# Designing a nanobody against a TerB family protein

Our target is a tellurite resistance TerB family protein from Hyphomicrobiales.

Target sequence: MSALQDGLIWTMVLASAADRDLSPAEVDTMRDLVEHLPVFRGFKADRLPTVTEACATALVADGGLDKVTAFIRKTVPKRFGETAYALACDLIASEGQVRDTEIGVLDLLAELFDIDSLTCAALETAARARYAKP

Starting nanobody, numbered sequentially rather than by an antibody scheme: QVQLQESGGGLVQAGGSLRLSCAVSGSTSGILVMDWYRQAPGKQRELVASLVLGRFTNYADSVKGRFTITRDNAKNTVYLQMNSLKPEDTAVYYCHAYQVLYRSGRPSQNYWGQGTQVTVSS

The predicted pose of the binder on its target:
């Protein structure tokens, strides 16, 4: 449970911070997801800064993306691959404007978890709908 | 669909520098990884440097601190800056691209350039 939760948090950090530092809005979105989604039940919210910083630190090191993706593959079972993809979509959609790097992360996750193209499109559409602004 | 064209190879004295270029053209959407490989006579092709998602770098131990991979998005070109060159760096250098199209339901593709010779004299 804790390892799965850490892996899902790393997935969200990867989607958000692949090309830059996390924004305050991304941090707020990540906190909301961790506090409300059933997959994070029992996660101690005061751990979130530590877990996100560990991922961010790993990403900037030489070979860091390989290390981050290996951690996600190890900690997130295939049956939660769609959950990981959906969380990444939520972080991307919460910023309003999608960057090429973020699309690249979605491609990486789809391949990592063998998520078919119809499911990818459905999860992306759902995230855009949920984060649509008035 | 993707074409890779290397340039910048040549003869250089040990301790010198050289910059390789890899021009990328064609259907470049979904290129996740750009790499430089090299192959010396009688040796297996080996990874030298990787650039993943246009940002994340990885280097072979033998070139760390001496080689730098970068990208110029405006020119759609990837560079390998090679400093402090040694005779052991003598090889054909290949540009490689890994294109992921999984979200489109298509298989991922690998593309290779023709290679450029780097020769480092002692």
């Amino acid at each position: 449970m804790s390892a799965l939760q850490d892996g899902l948090i790393w997935t969200m950090v990867l989607a958000s911070a692949a090309d830059r530092d996390l924004s305050p809005a991304e941090v707020d979105t990540m906190r909301d997801l961790v506090e409300h989604l059933p997959v994070f039940r029992g996660f101690k919210a005061d751990r979130l800064p530590t877990v996100t910083e560990a991922c961010a630190t790993a990403l900037v090191a030489d070979g860091g993306l390989d290390k981050v993706t290996a951690f996600i593959r190890k900690t997130v079972p295939k049956r939660f691959g769609e959950t990981a993809y959906a969380l990444a979509c939520d972080l991307i959609a919460s910023e309003g404007q999608v960057r090429d790097t973020e699309i690249g992360v979605l491609d990486l996750l789809a391949e990592l978890f063998d998520i078919d193209s119809l499911t990818c499109a459905a999860l992306e559409t759902a995230a855009r709908a949920r984060y649509a602004k008035p | 669909q993707v074409q890779l064209q290397e340039s910048g190879g040549g003869l250089v004295q040990a301790g010198g520098s050289l910059r390789l270029s890899c021009a990328v053209s064609g259907s470049t959407s979904g290129i996740l990884v750009m790499d430089w490989y090299r192959q010396a006579p009688g040796k297996q092709r080996e990874l030298v440097a990787s650039l993943v998602l246009g940002r994340f770098t990885n280097y072979a131990d033998s070139v760390k601190g001496r080689f730098t991979i970068t990208r110029d998005n405006a020119k759609n070109t990837v560079y390998l800056q090679m400093n402090s060159l040694k005779p052991e760096d003598t090889a054909v250098y290949y540009c490689h691209a890994y294109q992921v199209l999984y979200r489109s339901g298509r298989p991922s593709q690998n593309y290779w350039g023709q290679g450029t010779q780097v020769t480092v004299s002692s």

Every structure and outcome we discuss is a computer prediction, with no binding measurements behind it.

## 1. Y102R

We begin with Y102R, a variant predicted to gain affinity for the target. In the binder's CDR3, Tyr102 lies against the target's Ala110, Glu111 and Asp114, hydrogen bonding to the last. Arginine forms salt bridges with both acids, hydrogen bonds to the Ala110 backbone and reaches Ile115. A long, positive side chain appears to suit this acidic patch, and we carry it forward.

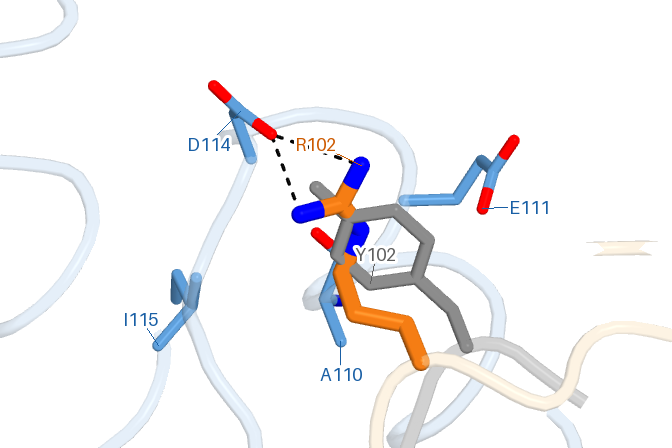
Y102R beside target Ala110, Glu111, Asp114 and Ile115, with the old side chain gray, the new one orange and target residues blue. In every panel, a dashed line is a polar contact in that particular model; a bond that most other predictions lack is treated as absent in the text.

## 2. L101N/R102G

The L101N/R102G form is predicted to perform on a par with the best design so far. Binder Leu101 has no stable contact, and asparagine only grazes target Asp107. Glycine gives up Arg102's salt bridges, but its backbone hydrogen bonds to Asp107, while CDR2 trades some contacts for others. These changes may offset one another, so the arginine seems useful without being essential. We adopt neither mutation.

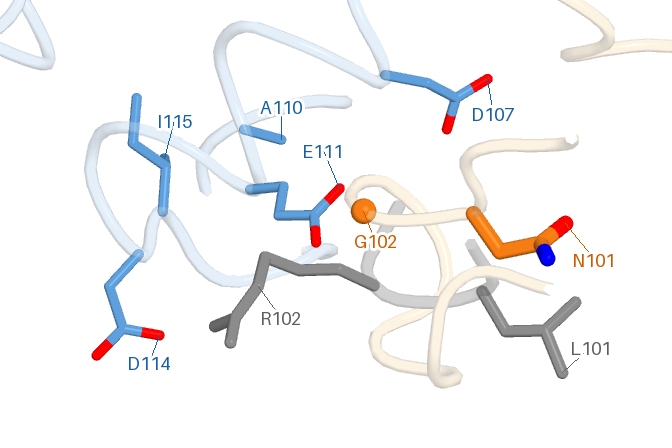
R102G and L101N with target Asp107, Ala110, Glu111, Asp114 and Ile115.

## 3. F56G

Upon F56G, the complex is predicted to form less readily. The binder's Phe56, in CDR2, rests on target Leu59 and Leu65. With glycine there, the model cannot place the binder with confidence. The likely cost is the ring's cover over those hydrophobic side chains, so phenylalanine stays.

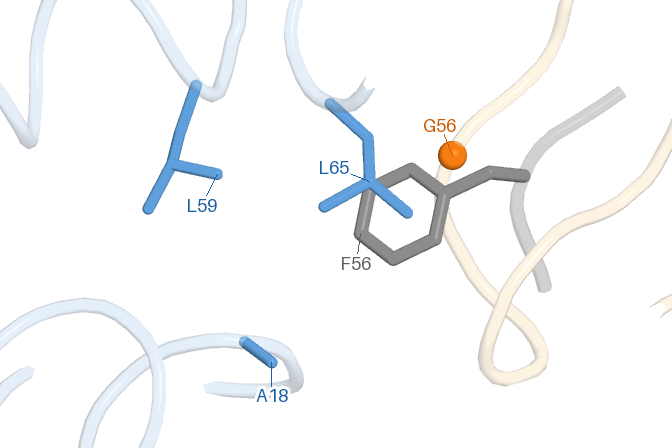
F56G with target Ala18, Leu59 and Leu65.

## 4. Y98A/R102I

With Y98A/R102I introduced, predicted affinity falls. In CDR3, Tyr98 hydrogen bonds to target Glu111, and Arg102 pairs with Glu111 and Asp114. Neither new side chain can make such bonds, and no reliable binding geometry emerges. We cannot divide the blame between the mutations, and we drop both.

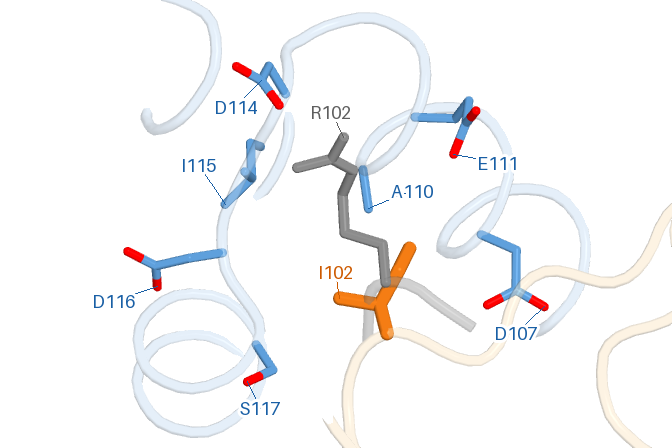
R102I, laid onto the earlier design's pose, with target Asp107, Ala110, Glu111, Asp114, Ile115, Asp116 and Ser117.

## 5. Y98N

As long as Y98N is included, the binder is expected to underperform the best design so far. The tyrosine's hydrogen bond to target Glu111 disappears, and asparagine finds no lasting partner. The binder shifts, with CDR1 taking over from CDR2 on target Leu65. Asparagine is polar too, so what it lacks is probably the tyrosine's reach and bulk. We keep Tyr98.

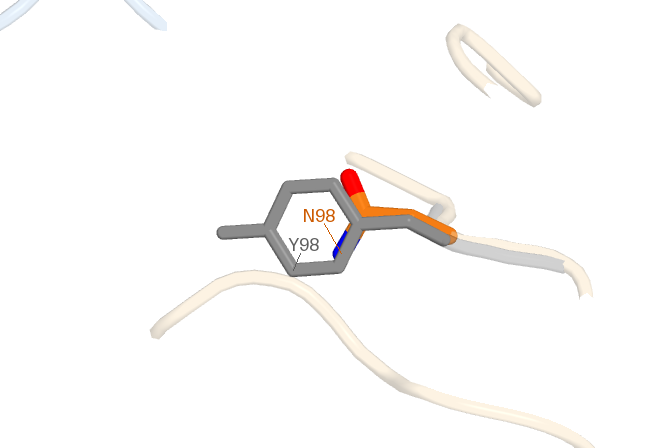
Y98N, with the old binder laid onto the new pose and no target residue near enough to draw.

## 6. L53Q

When introduced into this binder, L53Q severely impairs predicted binding. Leu53, in CDR2, nestles against the target's Leu65, Gly104 and Val105, and the glutamine variant has no dependable docking position. A polar amide presumably sits poorly on this nonpolar surface, and we retain the leucine.

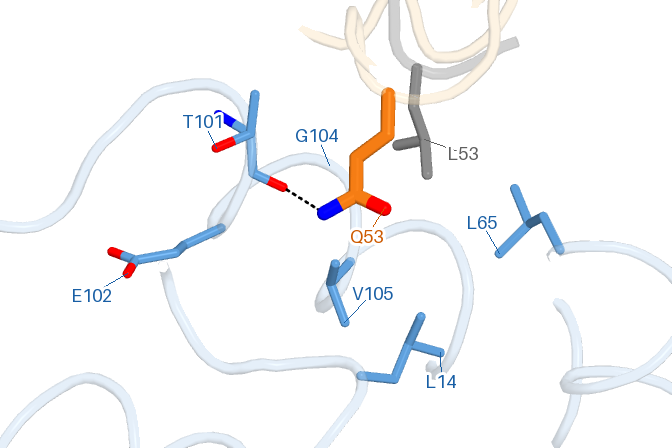
L53Q with target Leu14, Leu65, Thr101, Glu102, Gly104 and Val105.

## 7. S29T/L101P

The S29T/L101P variant is predicted to gain affinity. Neither original residue holds a steady contact. Now Thr29, in CDR1, packs against target Asp100 and Ile103, while Pro101, in CDR3, just brushes Asp107.

Notice that the whole binder also shifts: its Leu32 and Val33 settle on target Leu65, which its Leu53 and Phe56 leave, and Leu53 meets target Leu59. Threonine's extra methyl group may help, as may proline's stiffening of the loop, but we cannot separate them. Both join the best design so far.

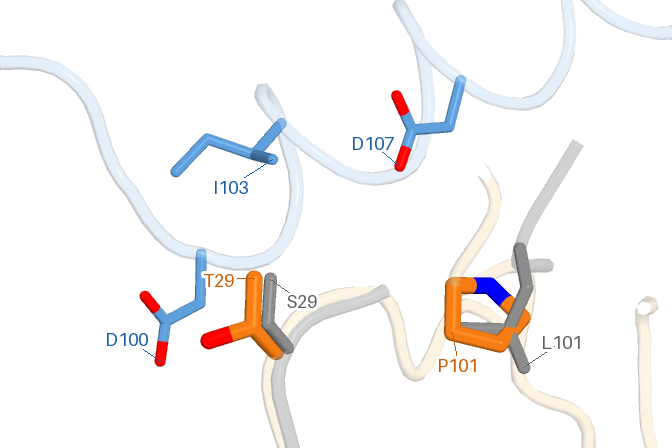
S29T and L101P, with the old binder laid onto the new pose, beside target Asp100, Ile103 and Asp107.

## 8. L53A/N58S

The L53A/N58S form performs far worse in the prediction than the best design so far. In the shifted pose, binder Leu53 packs against target Leu14, Leu59 and Thr101, with a backbone hydrogen bond to Asp19. Alanine scarcely reaches Leu14 and Thr101. Further along CDR2, Asn58 lies on target Val60, Ala61 and Asp62; serine keeps only Val60, hydrogen bonding to its backbone. An underfilled hydrophobic site is a plausible cause, though either mutation could contribute. We discard the pair.

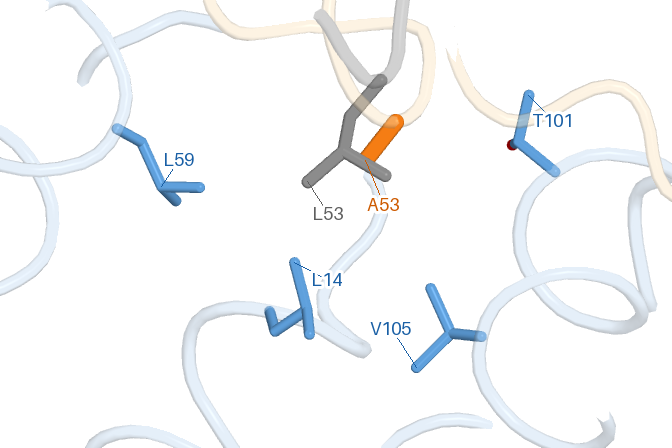
L53A with target Leu14, Leu59, Thr101 and Val105.

## 9. T28N/G54R

Upon T28N/G54R, the modelled complex forms less readily. In CDR1, asparagine loses Thr28's faint contact with target Asp100. In CDR2, Gly54 only skims target Asp19, whereas arginine hydrogen bonds to Thr101 and lands beside the target's own Arg99. Binder Arg102 also loses contacts. Repulsion between the neighboring positive charges may outweigh the new bond, although G54R is not tested alone. Neither mutation stays.

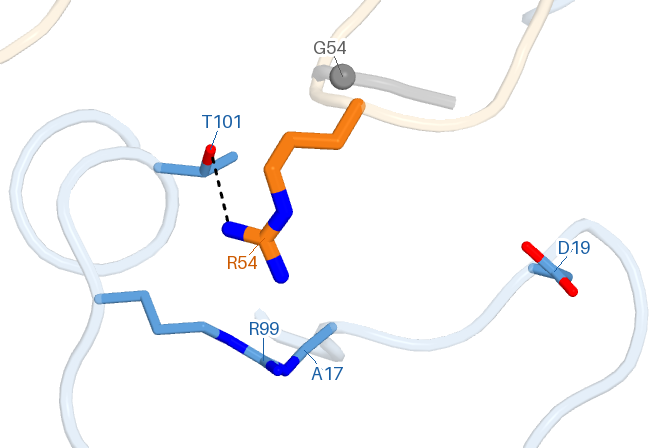
G54R with target Ala17, Asp19, Arg99 and Thr101.

## 10. G30A

With G30A introduced, computed affinity falls sharply. Glycine and alanine at this CDR1 position both touch target Asp100 and Gly104 only lightly, so the local contacts do not explain the drop. Elsewhere, binder Thr29, Leu53 and Arg102 each lose some packing. Perhaps the loop needs a backbone shape that glycine allows, or has no room for a methyl group. We keep Gly30.

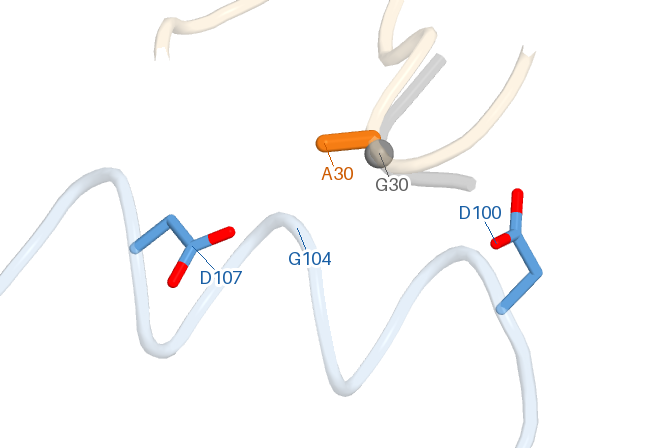
G30A with target Asp100, Gly104 and Asp107.

## 11. L32S/V33F

With L32S/V33F included, the binder is expected to fall far short of the best design so far. In CDR1, Leu32 spans target Leu65, Thr101, Gly104 and Leu108, and Val33 also leans on Leu65. The model finds no convincing arrangement for this candidate. Serine may leave a hydrophobic gap, phenylalanine may crowd the site, or both. We set the pair aside.

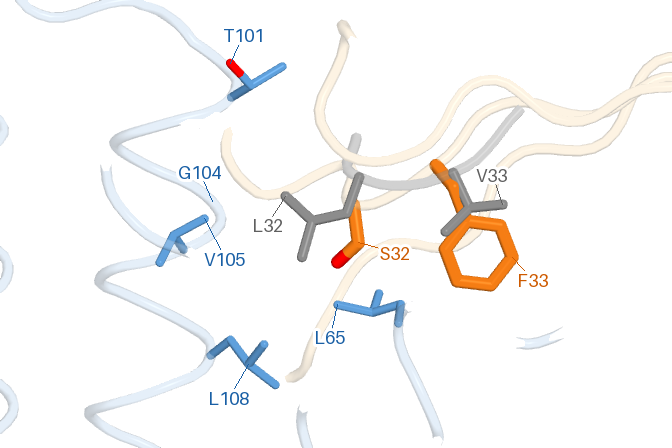
L32S and V33F with target Leu65, Thr101, Gly104, Val105 and Leu108.

## 12. F56Y

In this binder, F56Y improves predicted binding. The CDR2 phenylalanine by now packs against target Ala17, Ala56, Leu59 and Val60. Tyrosine keeps all but Ala17 and shows no new hydrogen bond, so the contacts leave the gain unexplained. Together with the glycine candidate, this suggests that the site favors an aromatic ring. We carry Tyr56 forward.

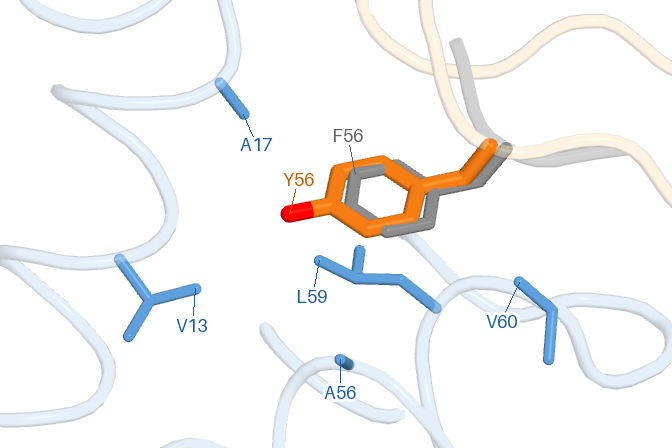
F56Y with target Val13, Ala17, Ala56, Leu59 and Val60.

## 13. R103A/S108Y

The R103A/S108Y variant is predicted to lose much of its affinity. In CDR3, Arg103 forms salt bridges with target Asp107 and Glu124, hydrogen bonds to Tyr85 and packs on Ile103. Alanine holds none of these. At binder position 108, tyrosine swaps serine's hydrogen bond to target Glu111 for packing on Leu108. Binder Arg102 picks up a salt bridge to Asp107, apparently too little compensation. We suspect the missing arginine, cannot clear the tyrosine, and keep neither mutation.

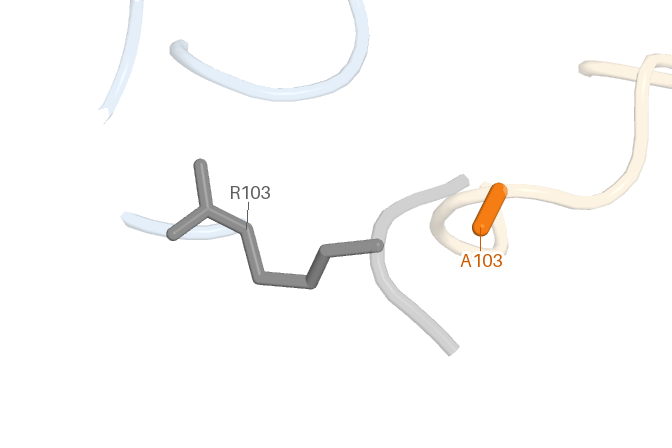
R103A, with the old binder laid onto the new pose and no target residue close enough to show.

## 14. R55I/V100Q

Against the target, the R55I/V100Q form is predicted to perform far worse than the best design so far. Arg55, in CDR2, hydrogen bonds to the backbone of target Arg20 and Asp21. Isoleucine packs against that loop without those bonds. In CDR3, glutamine keeps Val100's contacts with target Asp107 and Leu108, but brings a polar group beside the leucine, and binder Leu32 loses its hold there. Either mismatch could be responsible, and both mutations go.

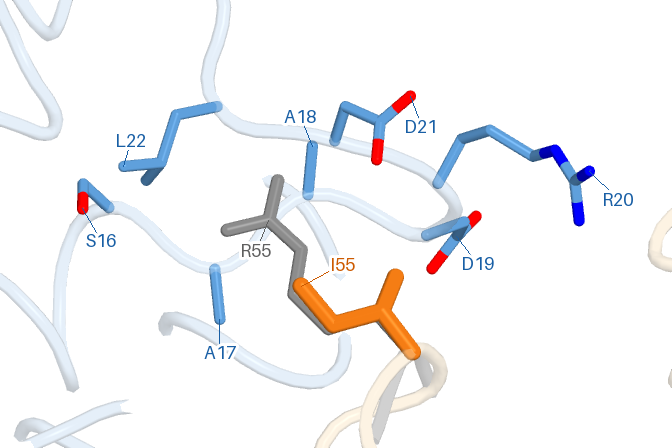
R55I with the target stretch from Ser16 to Leu22.

## 15. Y98H/V100T

Upon Y98H/V100T, the complex is predicted to form much less readily. Binder Tyr98 now packs on target Leu65, and histidine makes no stable contact. Threonine gives up Val100's packing on target Asp107 and Leu108, merely grazing Gly104. It has nearly valine's shape, which hints that polarity is unwelcome here, but the smaller ring at 98 could also account for the loss. We leave both positions as they are.

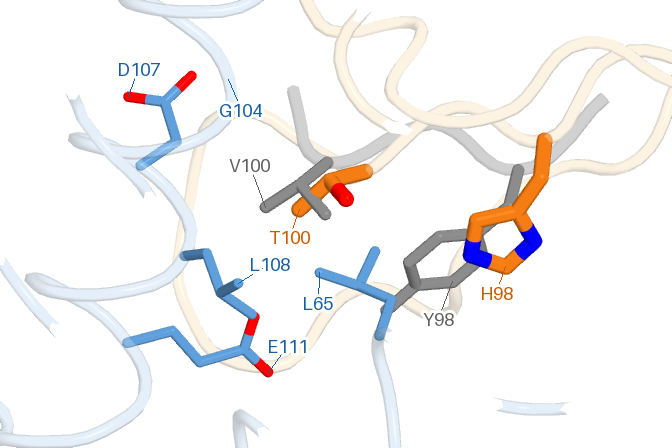
V100T and Y98H with target Leu65, Gly104, Asp107, Leu108 and Glu111.

## 16. R55S/P101L

With R55S/P101L introduced, predicted affinity rises. In CDR2, serine replaces Arg55's bonds to the backbone of target Arg20 and Asp21 with one to the Ala18 backbone, and still packs on Asp19. Position 101 returns to its original leucine, which lightly touches target Ile103 and Asp107. Meanwhile, binder Thr28 and Thr29 gain hydrogen bonds to target Asp100.

Serine can donate a hydrogen bond, as isoleucine cannot, and it removes a positive charge near target Arg20. That may help, but the credit belongs to the pair, and we keep both.

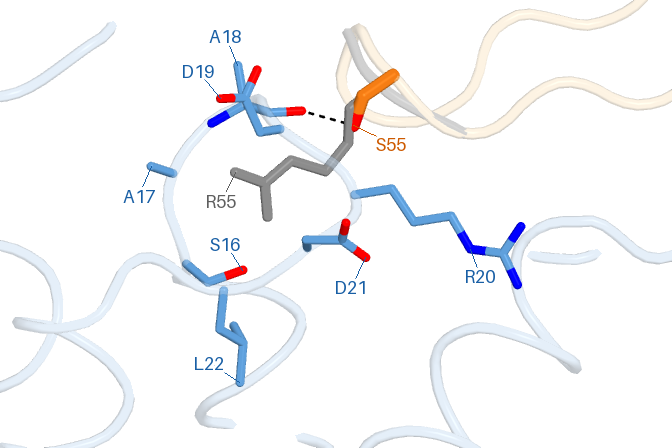
R55S with the target stretch from Ser16 to Leu22.

## 17. L53H

As long as L53H is included, the binder is expected to trail the best design so far by a wide margin. Binder Leu53 sits against target Leu14 and Leu59, and with histidine the predicted placement becomes unreliable. As with glutamine, a polar side chain seems ill suited to these surroundings. Leucine remains.

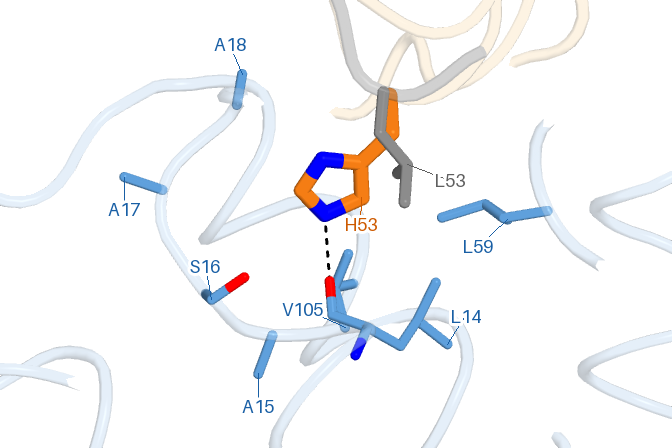
L53H with target Leu14, Ala15, Ser16, Ala17, Ala18, Leu59 and Val105.

## 18. R103M

When introduced into this binder, R103M greatly impairs predicted binding. Methionine loses the CDR3 arginine's salt bridges to target Asp107 and Glu124 and makes no steady contact of its own. Binder Ser55 also lets go of target Ala18. Methionine is long and flexible too, so the charged tip is probably what matters. We keep Arg103.

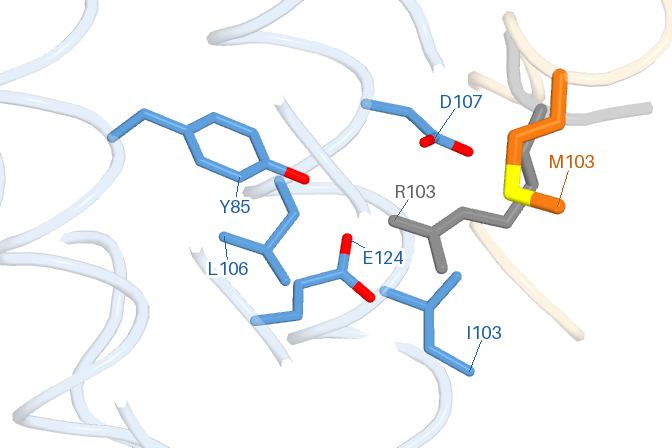
R103M with target Tyr85, Ile103, Leu106, Asp107 and Glu124.

## What this target asks of a binder

Our best design overall is candidate 16, which differs from the start by S29T/R55S/F56Y/Y102R. It is predicted to bind far better, and its interface is modelled with confidence.

Final sequence: QVQLQESGGGLVQAGGSLRLSCAVSGSTTGILVMDWYRQAPGKQRELVASLVLGSYTNYADSVKGRFTITRDNAKNTVYLQMNSLKPEDTAVYYCHAYQVLRRSGRPSQNYWGQGTQVTVSS

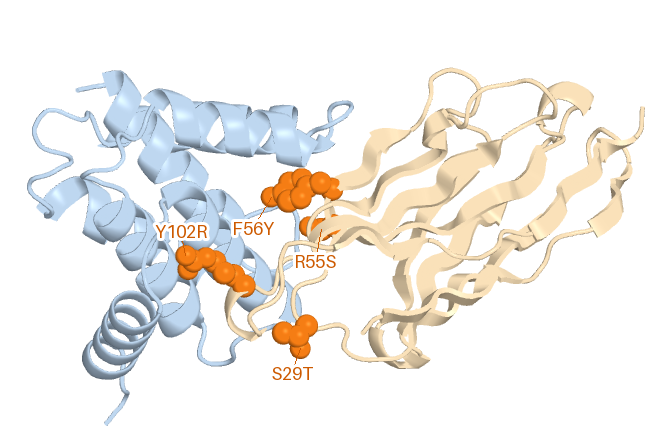
The final complex, with the target pale blue, the binder pale orange and the side chains that differ from the start as orange spheres.

So what do the predictions favor? First, hydrophobic packing. The binder's Leu53 meets target Leu14 and Leu59, and its aromatic Tyr56 covers Ala56, Leu59 and Val60. Its Leu32, Val33 and Tyr98 gather on target Leu65, while Leu32 and Val100 rest on Leu108.

Second, they favor positive charge facing the target's acids. Binder Arg103 bridges Asp107 and Glu124 and appears hard to replace. Arg102 pairs with Asp114 and seems helpful but more negotiable.

Third, they favor small residues along the target's loops and around its Asp100. Binder Thr28, Thr29 and the Gly30 backbone hydrogen bond to that aspartate, and Ser55 bonds to the backbone of target Ala18.

The clearest things to avoid in the binder are a polar residue at 53, loss of the tyrosine at 98 or the ring at 56, loss of the charge at 103, and even a methyl group at 30. Paired mutations also caution, less firmly, against polar residues at 32 and 100, extra bulk at 33, and a positive charge at 54, beside the target's Arg99.